# Nanobody design against bacterial DNA polymerase III, PolC type

Target (possibly a single domain of the protein): MTDKSDINFIAIDFETATSKRASICEVGICVIRHGEIAETRSWLVRPEDNRYQYWNIKVHGIRPHDTEDAPDFRQVWEEIERTYLDEFDTFVAHNVPFDRSCLQHSAELYRIHLPELKWICSLQMARKIYSFGCNSLDYLCEQLGIEQRTHHRAGDDAEMCARLYLREINDMANNQNNRKL

Starting nanobody, numbered sequentially along the chain: QVQLVESGGGLVQAGDSLRLSCAASGRTFSVHAMGWFRQALGKEREFVAVINRYGDRTYYTDSVKGRFTISRDNAKNTVYLQMNSLKPEDTAVYYCARLGDSFRGYGDPGDAVDYWGQGTQVTVSS

Computed backbone of the complex, before any changes:
């Protein structure tokens, strides 16, 4: 079993306003310090031109009205970087190719210099260690008995991702010992 | 291996209704979102409708909203597309699709498809 003092990361989730990866309209994080939840936060983000596709709105519920006065991604990222990235260098996401691409494209759009970050994918880990046949975040949490939030804010999804990854670390250790799920 | 088999296509008149069915093999139908796509002659395949694994959330492309209804019966491993008030512009091959576990519920659903059906032709004459 991994020493909890060595388990330090930020689980992160982005919601997007359109099909463009740079169209982040909400950021959620869950900070894990020494294997425990230290903080869960969400920020609404004004996407470029405050433009939304209808079905994105239908899925996550964030509308142009909700973000017309919100800070842009540069402002939100600067707060995240200043607050957390001296201490943390590891992001966890459920399907890293999506979230990493959202960050990379947003950094290009807003001319942000990104620090070197490590990315861990809880979806890929689930595919390696479980045999459920589907590894979507909500389904995995349901199958593993992890509390699911009904608010569906990005911070809630980030917290679910953090709890999932913590469980995956434990289950991986058990699988190495007895070849379980 | 998952197989998706569409049925219910055919030739109809404008204004008619038609119901497509998609039978899925394999043991994980009930845990995946499902969708319908279509491809008209000479055009790229386009999204029509998506339904989540529970059947309680549905999404439609703009041109079919209010006319088409996607539904599913997880006990029968079947997804349906009820198509009302059909127009000649709806003429296409209709494909059933299973969305993989990376699907977020929005974005381009085509990028999340992990299995495609063989397709069924729908032709709407004026």
């Amino acid at each position: 079993m991994t020493d909890k003092s060595d388990i330090n990361f930020i689980a992160i989730d982005f919601e997007t306003a359109t099909s463009k990866r740079a169209s982040i309209c909400e950021v959620g994080i869950c900070v894990i310090r020494h294997g425990e939840i230290a903080e869960t936060r969400s920020w609404l983000v004004r996407p470029e031109d405050n433009r939304y596709q209808y079905w994105n709105i239908k899925v996550h519920g964030i509308r142009p009205h909700d973000t017309e006065d919100a800070p842009d991604f540069r402002q939100v990222w600067e707060e995240i970087e200043r607050t957390y990235l001296d201490e943390f260098d590891t992001f966890v996401a459920h399907n890293v190719p999506f979230d990493r691409s959202c960050l990379q494209h947003s950094a290009e759009l807003y001319r942000i210099h990104l620090p070197e970050l490590k990315w861990i994918c809880s979806l890929q880990m689930a595919r390696k260690i479980y045999s459920f046949g589907c590894n979507s975040l909500d389904y995995l949490c349901e199958q593993l008995g992890i509390e699911q939030r009904t608010h569906h804010r990005a911070g809630d999804d980030a917290e679910m991702c953090a709890r999932l990854y913590l469980r995956e670390i434990n289950d991986m250790a058990n699988n190495q010992n007895n070849r379980k799920l | 291996q998952v197989q998706l088999v569409e049925s219910g296509g055919g030739l109809v008149q404008a204004g008619d209704s038609l119901r497509l069915s998609c039978a899925a093999s394999g043991r994980t139908f009930s845990v995946h979102a499902m969708g319908w796509f279509r491809q008209a002659l000479g055009k790229e395949r386009e999204f029509v409708a998506v339904i989540n694994r529970y059947g309680d959330r549905t999404y439609y492309t703009d041109s079919v909203k209010g006319r088409f209804t996607i539904s599913r019966d997880n006990a029968k491993n079947t997804v349906y597309l009820q198509m009302n008030s059909l127009k000649p512009e709806d003429t296409a091959v209709y494909y059933c699709a299973r969305l993989g576990d990376s699907f977020r519920g929005y974005g381009d659903p085509g990028d999340a498809v992990d299995y495609w059906g063989q397709g069924t032709q729908v032709t709407v004459s004026s």

Every structure here, and every verdict on whether an edit helps, harms or preserves binding, is computed rather than measured.

## The CDR3 loop

Q: If the starting nanobody, the first baseline, acquires glutamate in place of Asp101, which direction would binding move?

A: Probably nowhere; predicted binding stays flat. Like the aspartate, the glutamate forms a salt bridge with target Arg127 and hydrogen bonds with target Asn135. It trades packing against the target's Cys134 and Ser136 for Leu123. Either acid appears to serve, and the baseline keeps Asp101.

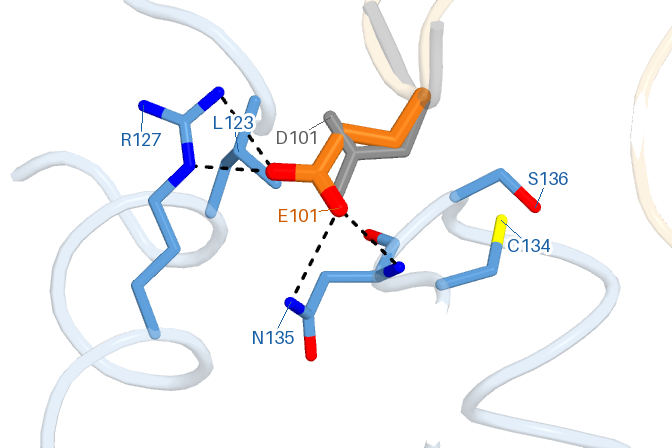
Glutamate in place of Asp101 near target Leu123, Arg127 and Asn135, with the old side chain gray, the new one orange and target residues blue. Dashes in these pictures mark polar contacts in a single prediction; only those that persist from model to model count as bonds in the text.

Q: Should the mutant with phenylalanine in place of Tyr106 be considered a gain-of-binding variant?

A: No, it is predicted to lose binding heavily. The tyrosine hydrogen-bonds to target Glu15 and the backbone of Thr16, and lies against Asn56, Val59 and His60. The mutant cannot be placed reliably on the target. Since phenylalanine lacks only the hydroxyl, that polar tip probably helps anchor the loop.

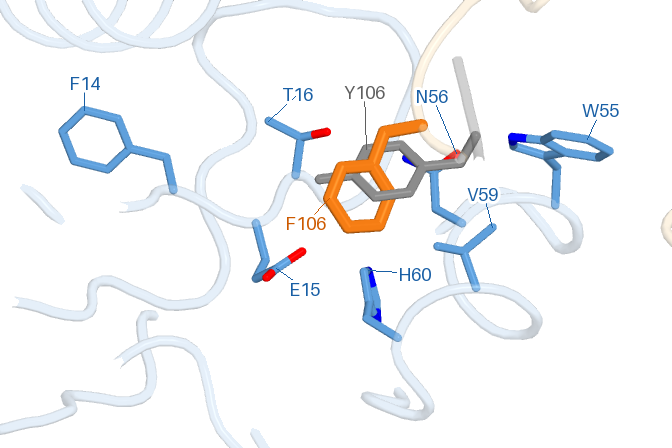
Phenylalanine in place of Tyr106, with target Glu15, Thr16 and His60.

Q: Do phenylalanine in place of Arg104 and tyrosine in place of Gly105 undermine what the baseline already does well?

A: Yes, the pair is predicted to undermine it. Arg104 forms salt bridges with the target's Asp13, Glu15 and Asp99, hydrogen-bonds to the Phe14 backbone and rests on Phe98. Gly105 only brushes target Val59. The mutant's position is uncertain. Removing a positive charge from an acidic pocket is a plausible cause, but the edits cannot be judged separately.

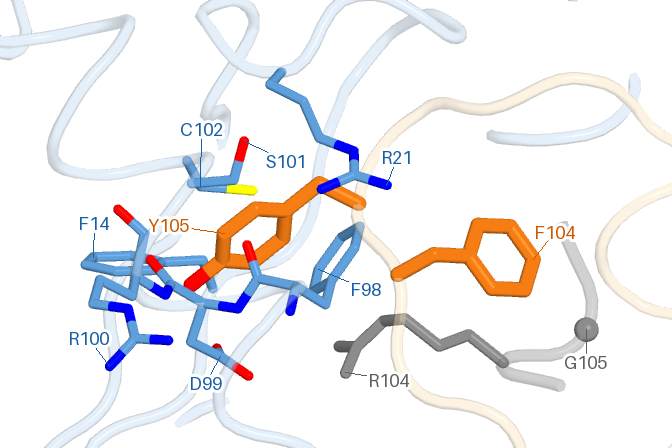
Phenylalanine in place of Arg104 and tyrosine in place of Gly105, laid onto the earlier pose near target Phe14, Phe98 and Asp99.

Q: Suppose the baseline acquires tryptophan in place of Gly107. Which way would binding move?

A: Downward, most likely. The glycine just grazes target Trp55 and Asn56, and the mutant yields no dependable binding geometry. So little contact does not explain the loss, though the loop may need glycine's small size or flexibility.

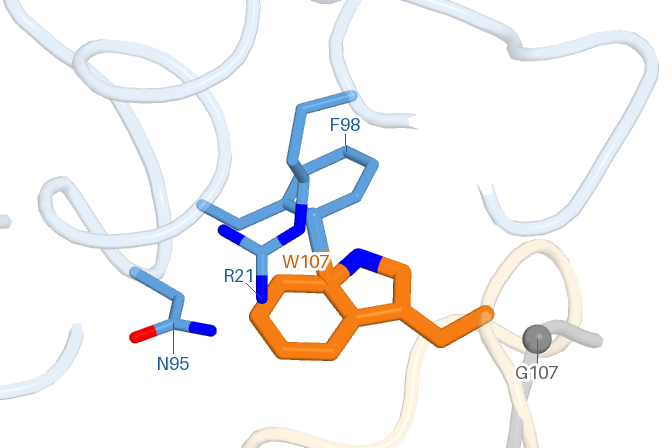
Tryptophan in place of Gly107, with target Arg21, Asn95 and Phe98.

## CDR1 and the aromatic residues of CDR3

Q: Does alanine in place of Val31 count as a gain-of-binding edit?

A: Yes, it is predicted to gain binding, and this mutant becomes the baseline. The smaller CDR1 side chain still sits against target Cys134 and Tyr139. Elsewhere, binder Thr58 gains a backbone hydrogen bond to target Lys58, binder Tyr54 loses its bond to target Glu142, and binder Tyr59 leaves the target's Lys58 and Val59. These mixed shifts offer no clear reason for the gain.

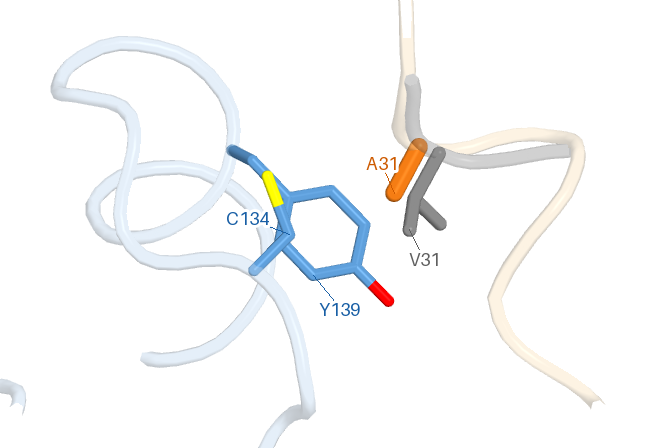
Alanine in place of Val31, with target Cys134 and Tyr139.

Q: Does threonine in place of Tyr106 undercut the baseline's hold on the target?

A: Yes, severely, according to the prediction. Threonine still touches target Asn56 and Val59, but loses the tyrosine's packing against Trp55 and His60 and its hydrogen bonds to Glu15 and Thr16. Binder Arg104 also loses its salt bridge to target Glu15. A hydroxyl alone seems insufficient: it probably needs the ring to carry it to its partners.

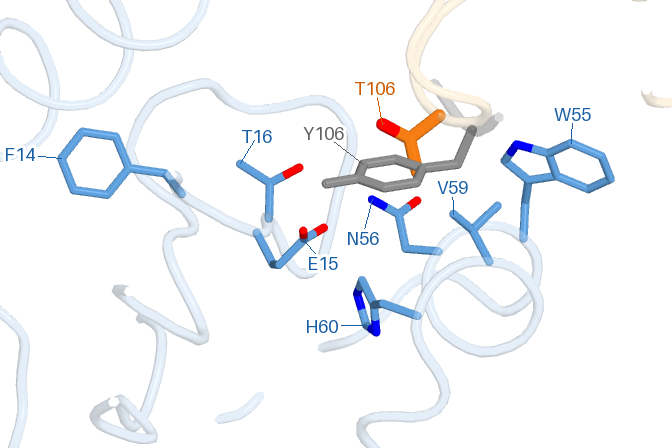
Threonine in place of Tyr106, with target Glu15, Thr16, Asn56 and Val59.

Q: If the baseline takes aspartate in place of Phe103, where would binding go?

A: Sharply downward, most likely. The phenylalanine packs against target Trp55, while the mutant finds no convincing place on the target. Aspartate removes a hydrophobic ring and brings a negative charge close to an acidic pocket, and either could be costly.

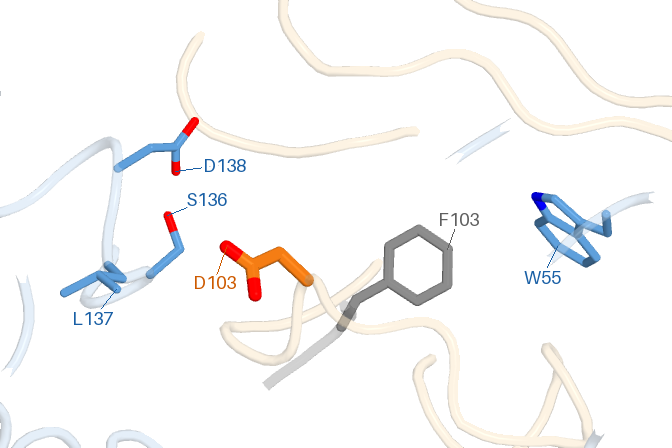
Aspartate in place of Phe103, laid onto the earlier pose near target Trp55, Leu137 and Asp138.

## CDR2 and CDR3

Q: Should a mutant with valine in place of both Arg57 and Arg104 be considered a gain-of-binding variant?

A: No, a large loss is predicted. In CDR2, Arg57 hydrogen-bonds to the backbone of target Lys58, while Arg104 pairs with target Asp13 and Glu15. Valine's side chain can do neither, and the complex cannot be modelled with confidence. Losing the salt bridges is the likelier cause, though this mutant isolates neither edit.

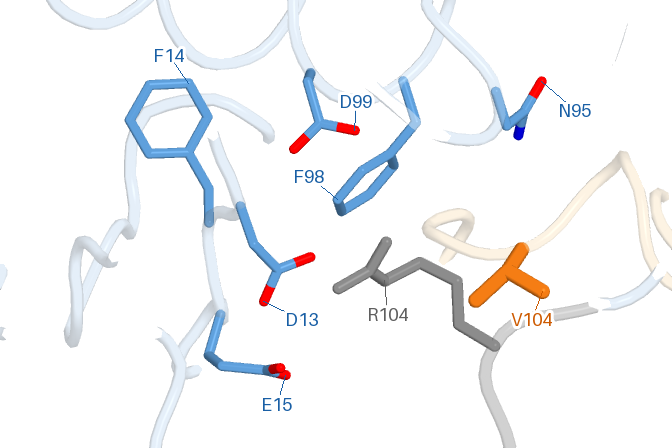
Valine in place of Arg104, laid onto the earlier pose near target Asp13, Glu15 and Asp99.

Q: Does valine in place of Thr58 undermine what the baseline does well?

A: No, it keeps pace in the prediction. Threonine's backbone hydrogen bond to target Lys58 gives way to a glancing contact, while binder Tyr59 regains its packing against the target's Lys58 and Val59. The changes may offset each other, and the baseline keeps Thr58.

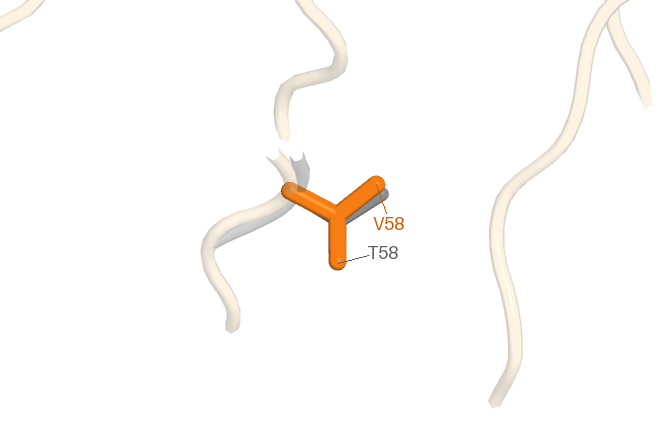
Valine in place of Thr58, with no target residue near enough to draw.

Q: Were the baseline to acquire glutamate in place of Arg104, which direction would binding move?

A: Steeply downward, most likely. Arginine's salt bridges to target Asp13 and Glu15 become impossible, and no trustworthy pose emerges. Glutamate would set one negative charge against others. This lone edit supports the inference that the pocket needs a positive partner.

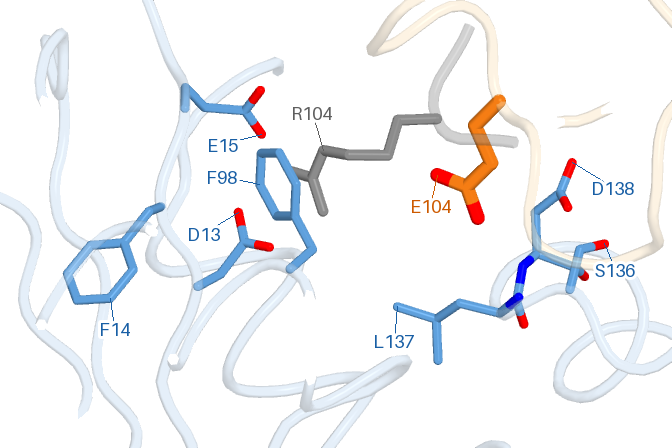
Glutamate in place of Arg104, laid onto the earlier pose near target Asp13, Glu15 and Asp138.

Q: Do isoleucine in place of Tyr59 and phenylalanine in place of Gly105 make a gain-of-binding variant?

A: No, they are predicted to lose a great deal of binding. Isoleucine keeps the tyrosine's contact with target Trp55 and adds Lys58. Phenylalanine packs against target Trp55 and Val59, but glycine's backbone hydrogen bond to Trp55 is gone.

Binder Tyr106 gains contact with target Phe98 while losing Trp55 and its bond to Thr16, and binder Thr58 loses its backbone bond. The new ring may displace CDR3, although neither edit is tested alone.

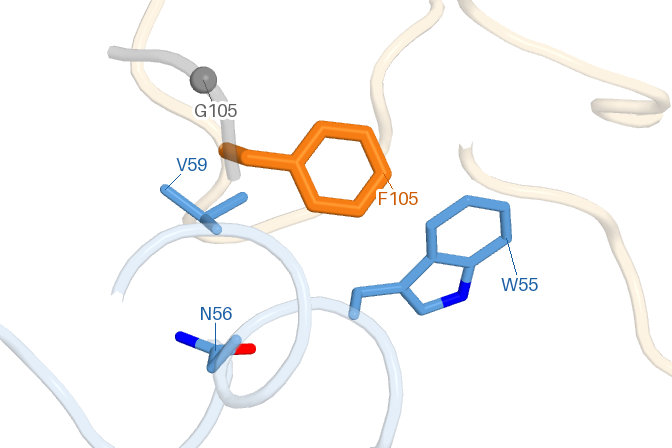
Phenylalanine in place of Gly105, with the old binder laid onto the new pose near target Trp55, Asn56 and Val59.

Q: Does lysine in place of Arg53 weaken the baseline's grip?

A: Yes, it is predicted to weaken it greatly. This CDR2 arginine forms salt bridges with target Asp138 and Glu142, and the lysine mutant has no well-defined placement. The charge is unchanged, so arginine's reach and broad guanidinium group probably matter for spanning these acids.

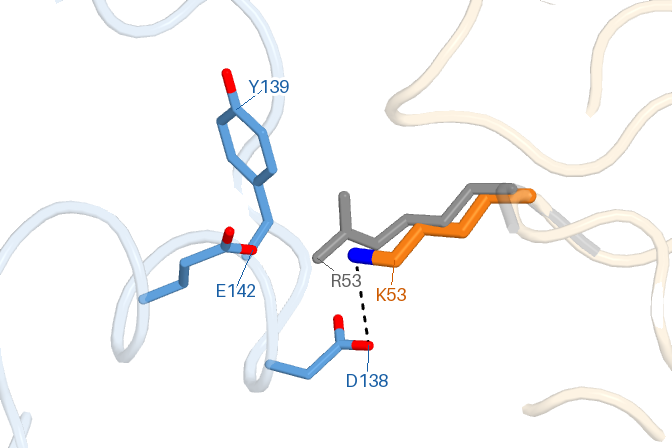
Lysine in place of Arg53, with target Asp138, Tyr139 and Glu142.

Q: Suppose the baseline gains tryptophan in place of Thr58. Which way would binding move?

A: Probably nowhere; it is predicted to stay level, and the edit is not kept. The backbone bond to target Lys58 is lost and the tryptophan scarcely meets that residue. Binder Lys65 and Tyr106 gain contact with target Tyr54 and Glu15 respectively, while binder Phe103 leaves target Trp55. Tolerance of both valine and tryptophan suggests that this side chain lies outside the interface.

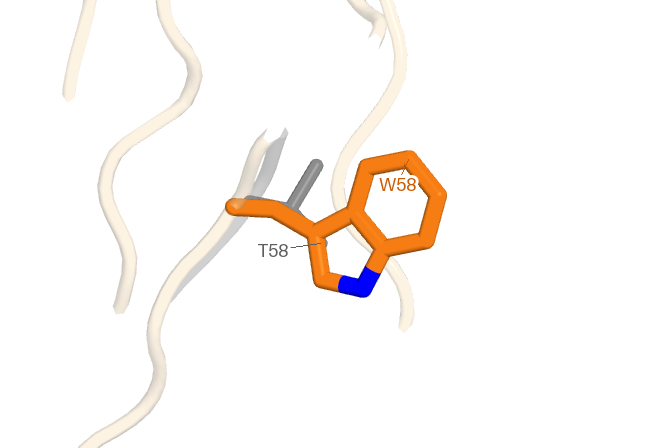
Tryptophan in place of Thr58, with no target residue close enough to show.

Q: Should the mutant with glutamate in place of Arg57 be considered a gain-of-binding variant?

A: No, its predicted binding drops steeply. The arginine donates a hydrogen bond to the backbone of target Lys58, and the mutant cannot be positioned reliably. A negative charge may be poorly tolerated here, perhaps because a carboxylate makes a bad neighbour for a backbone carbonyl.

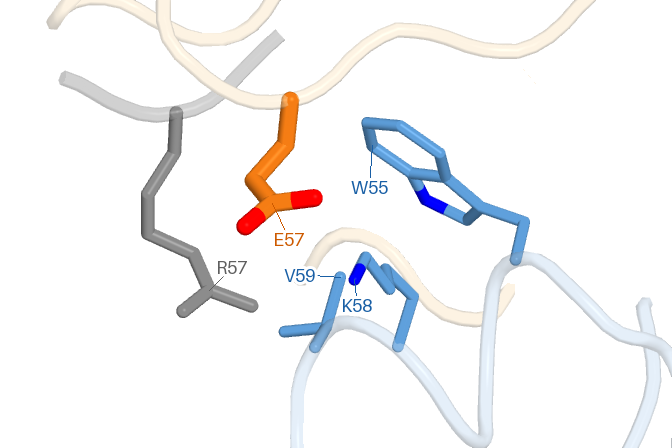
Glutamate in place of Arg57, with target Trp55, Lys58 and Val59.

## Across the three loops

Q: Do phenylalanine in place of His32 and valine in place of Tyr59 undermine what the baseline does well?

A: No, they are predicted to build on it, and both pass into the new baseline. Binder residue 32 still packs against target Cys134, and binder residue 59 against target Trp55. Less polar side chains may suit these hydrophobic partners, but the unchanged contacts do not explain the gain, and neither edit can claim it alone.

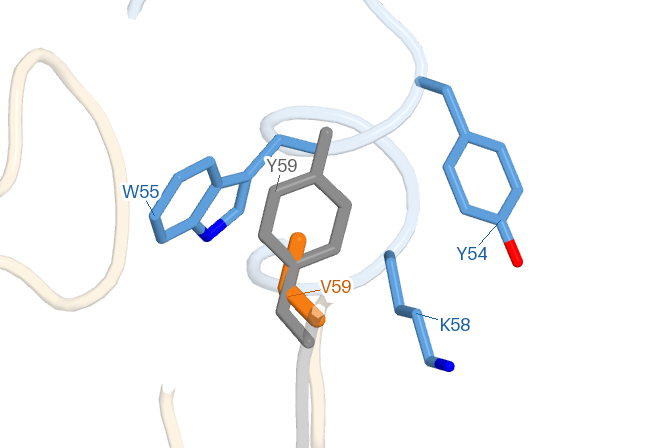
Valine in place of Tyr59, with target Tyr54, Trp55 and Lys58.

Q: If the baseline acquires asparagine in place of Asp101 and leucine in place of Arg104, where would binding go?

A: Far downward, most likely. Asp101 pairs with target Arg127, and Arg104 with target Asp13, Glu15 and Asp99. Neutral replacements can form none of these salt bridges, and the mutant's pose is unresolved. Losing Arg104 could be enough, so this does not show how much the charge at 101 matters.

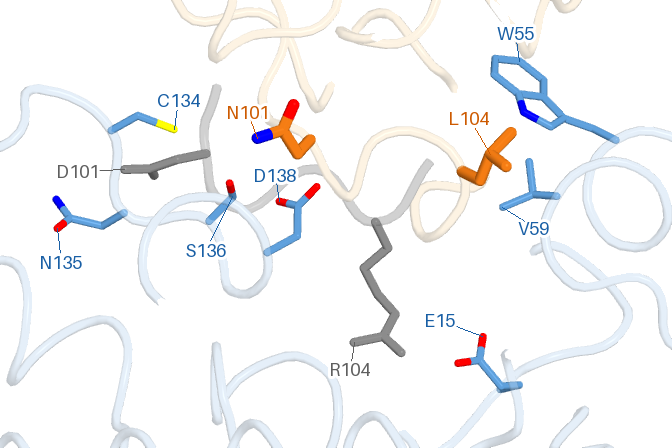
Leucine in place of Arg104 and asparagine in place of Asp101, laid onto the earlier pose near target Glu15, Asn135 and Asp138.

Q: Does threonine in place of Arg57 count as a gain-of-binding edit?

A: Yes, it gains predicted binding and joins the baseline. Threonine gives up the hydrogen bond to the target Lys58 backbone and only skims target Lys58 and Val59. Meanwhile binder Tyr54 gains a hydrogen bond to target Asp138, and binder Val59 packs against target Lys58. A small, neutral residue may let CDR2 settle better, which suggests that glutamate's trouble was its charge rather than the missing bond.

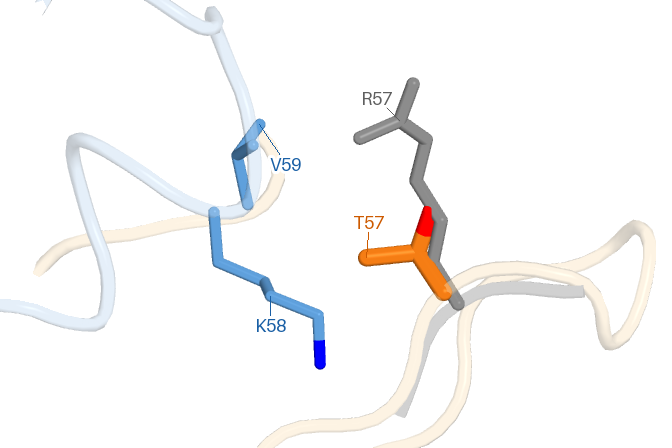
Threonine in place of Arg57, with target Lys58 and Val59.

Q: Does arginine in place of Tyr106 undercut the baseline's hold on the target?

A: Yes, it is predicted to undercut it. The new arginine leaves the tyrosine's site at target Glu15, Thr16 and the Trp55 helix. It instead forms salt bridges with target Asp13 and Asp99, bonds to the Phe14 backbone and rests on Phe98.

Binder Arg104 loses its bonds to target Phe14 and Glu15 and now touches Leu137. Binder Tyr54 loses target Asp138, while binder Asp101 gains Cys134. The arginines appear to compete for one pocket, leaving the tyrosine's role unfilled.

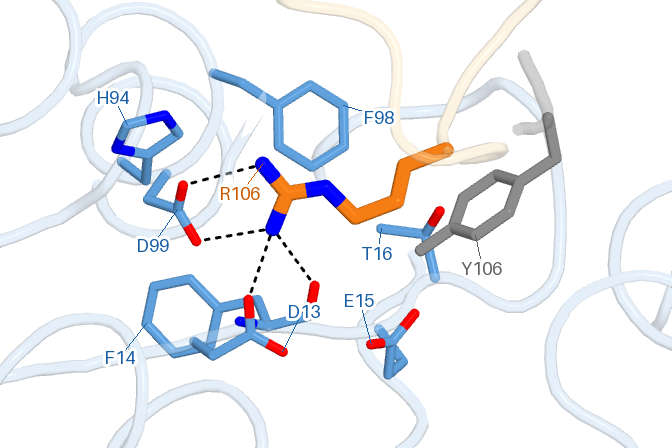
Arginine in place of Tyr106, with target Asp13, Phe14, Phe98 and Asp99.

## What this target wants from a binder

The best design carries alanine in place of Val31, phenylalanine in place of His32, threonine in place of Arg57 and valine in place of Tyr59. Its interface is modelled with confidence, and its predicted binding is far better than the starting nanobody's.

Final sequence: QVQLVESGGGLVQAGDSLRLSCAASGRTFSAFAMGWFRQALGKEREFVAVINRYGDTTVYTDSVKGRFTISRDNAKNTVYLQMNSLKPEDTAVYYCARLGDSFRGYGDPGDAVDYWGQGTQVTVSS

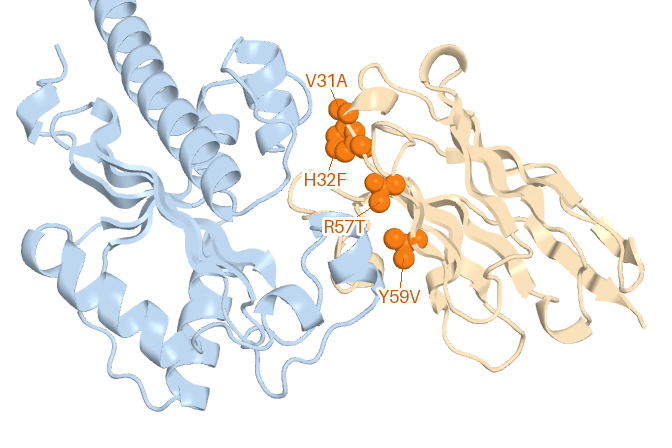
The final complex, with the target pale blue, the binder pale orange and side chains that differ from the start as orange spheres.

The predictions favor an interface anchored by binder Arg104 in the target's Asp13, Glu15 and Asp99 pocket, and by binder Tyr106, whose ring lies against the Trp55 helix while its hydroxyl reaches Glu15 and Thr16. They also favor arginine specifically at binder position 53, facing target Asp138 and Glu142. Either acid works at 101, opposite target Arg127.

The predicted gains come around these anchors: alanine at binder position 31 and small, neutral threonine at 57, plus phenylalanine at 32 together with valine at 59, against target Cys134 and Trp55. Binder position 58 tolerates very different side chains.

The predictions argue against replacing Arg53, Arg104 or Tyr106, even with a close relative, and against an acid at binder position 57 or 103. They also favor keeping glycine at 107 and probably at 105, where large rings fare poorly but are only tried alongside other edits.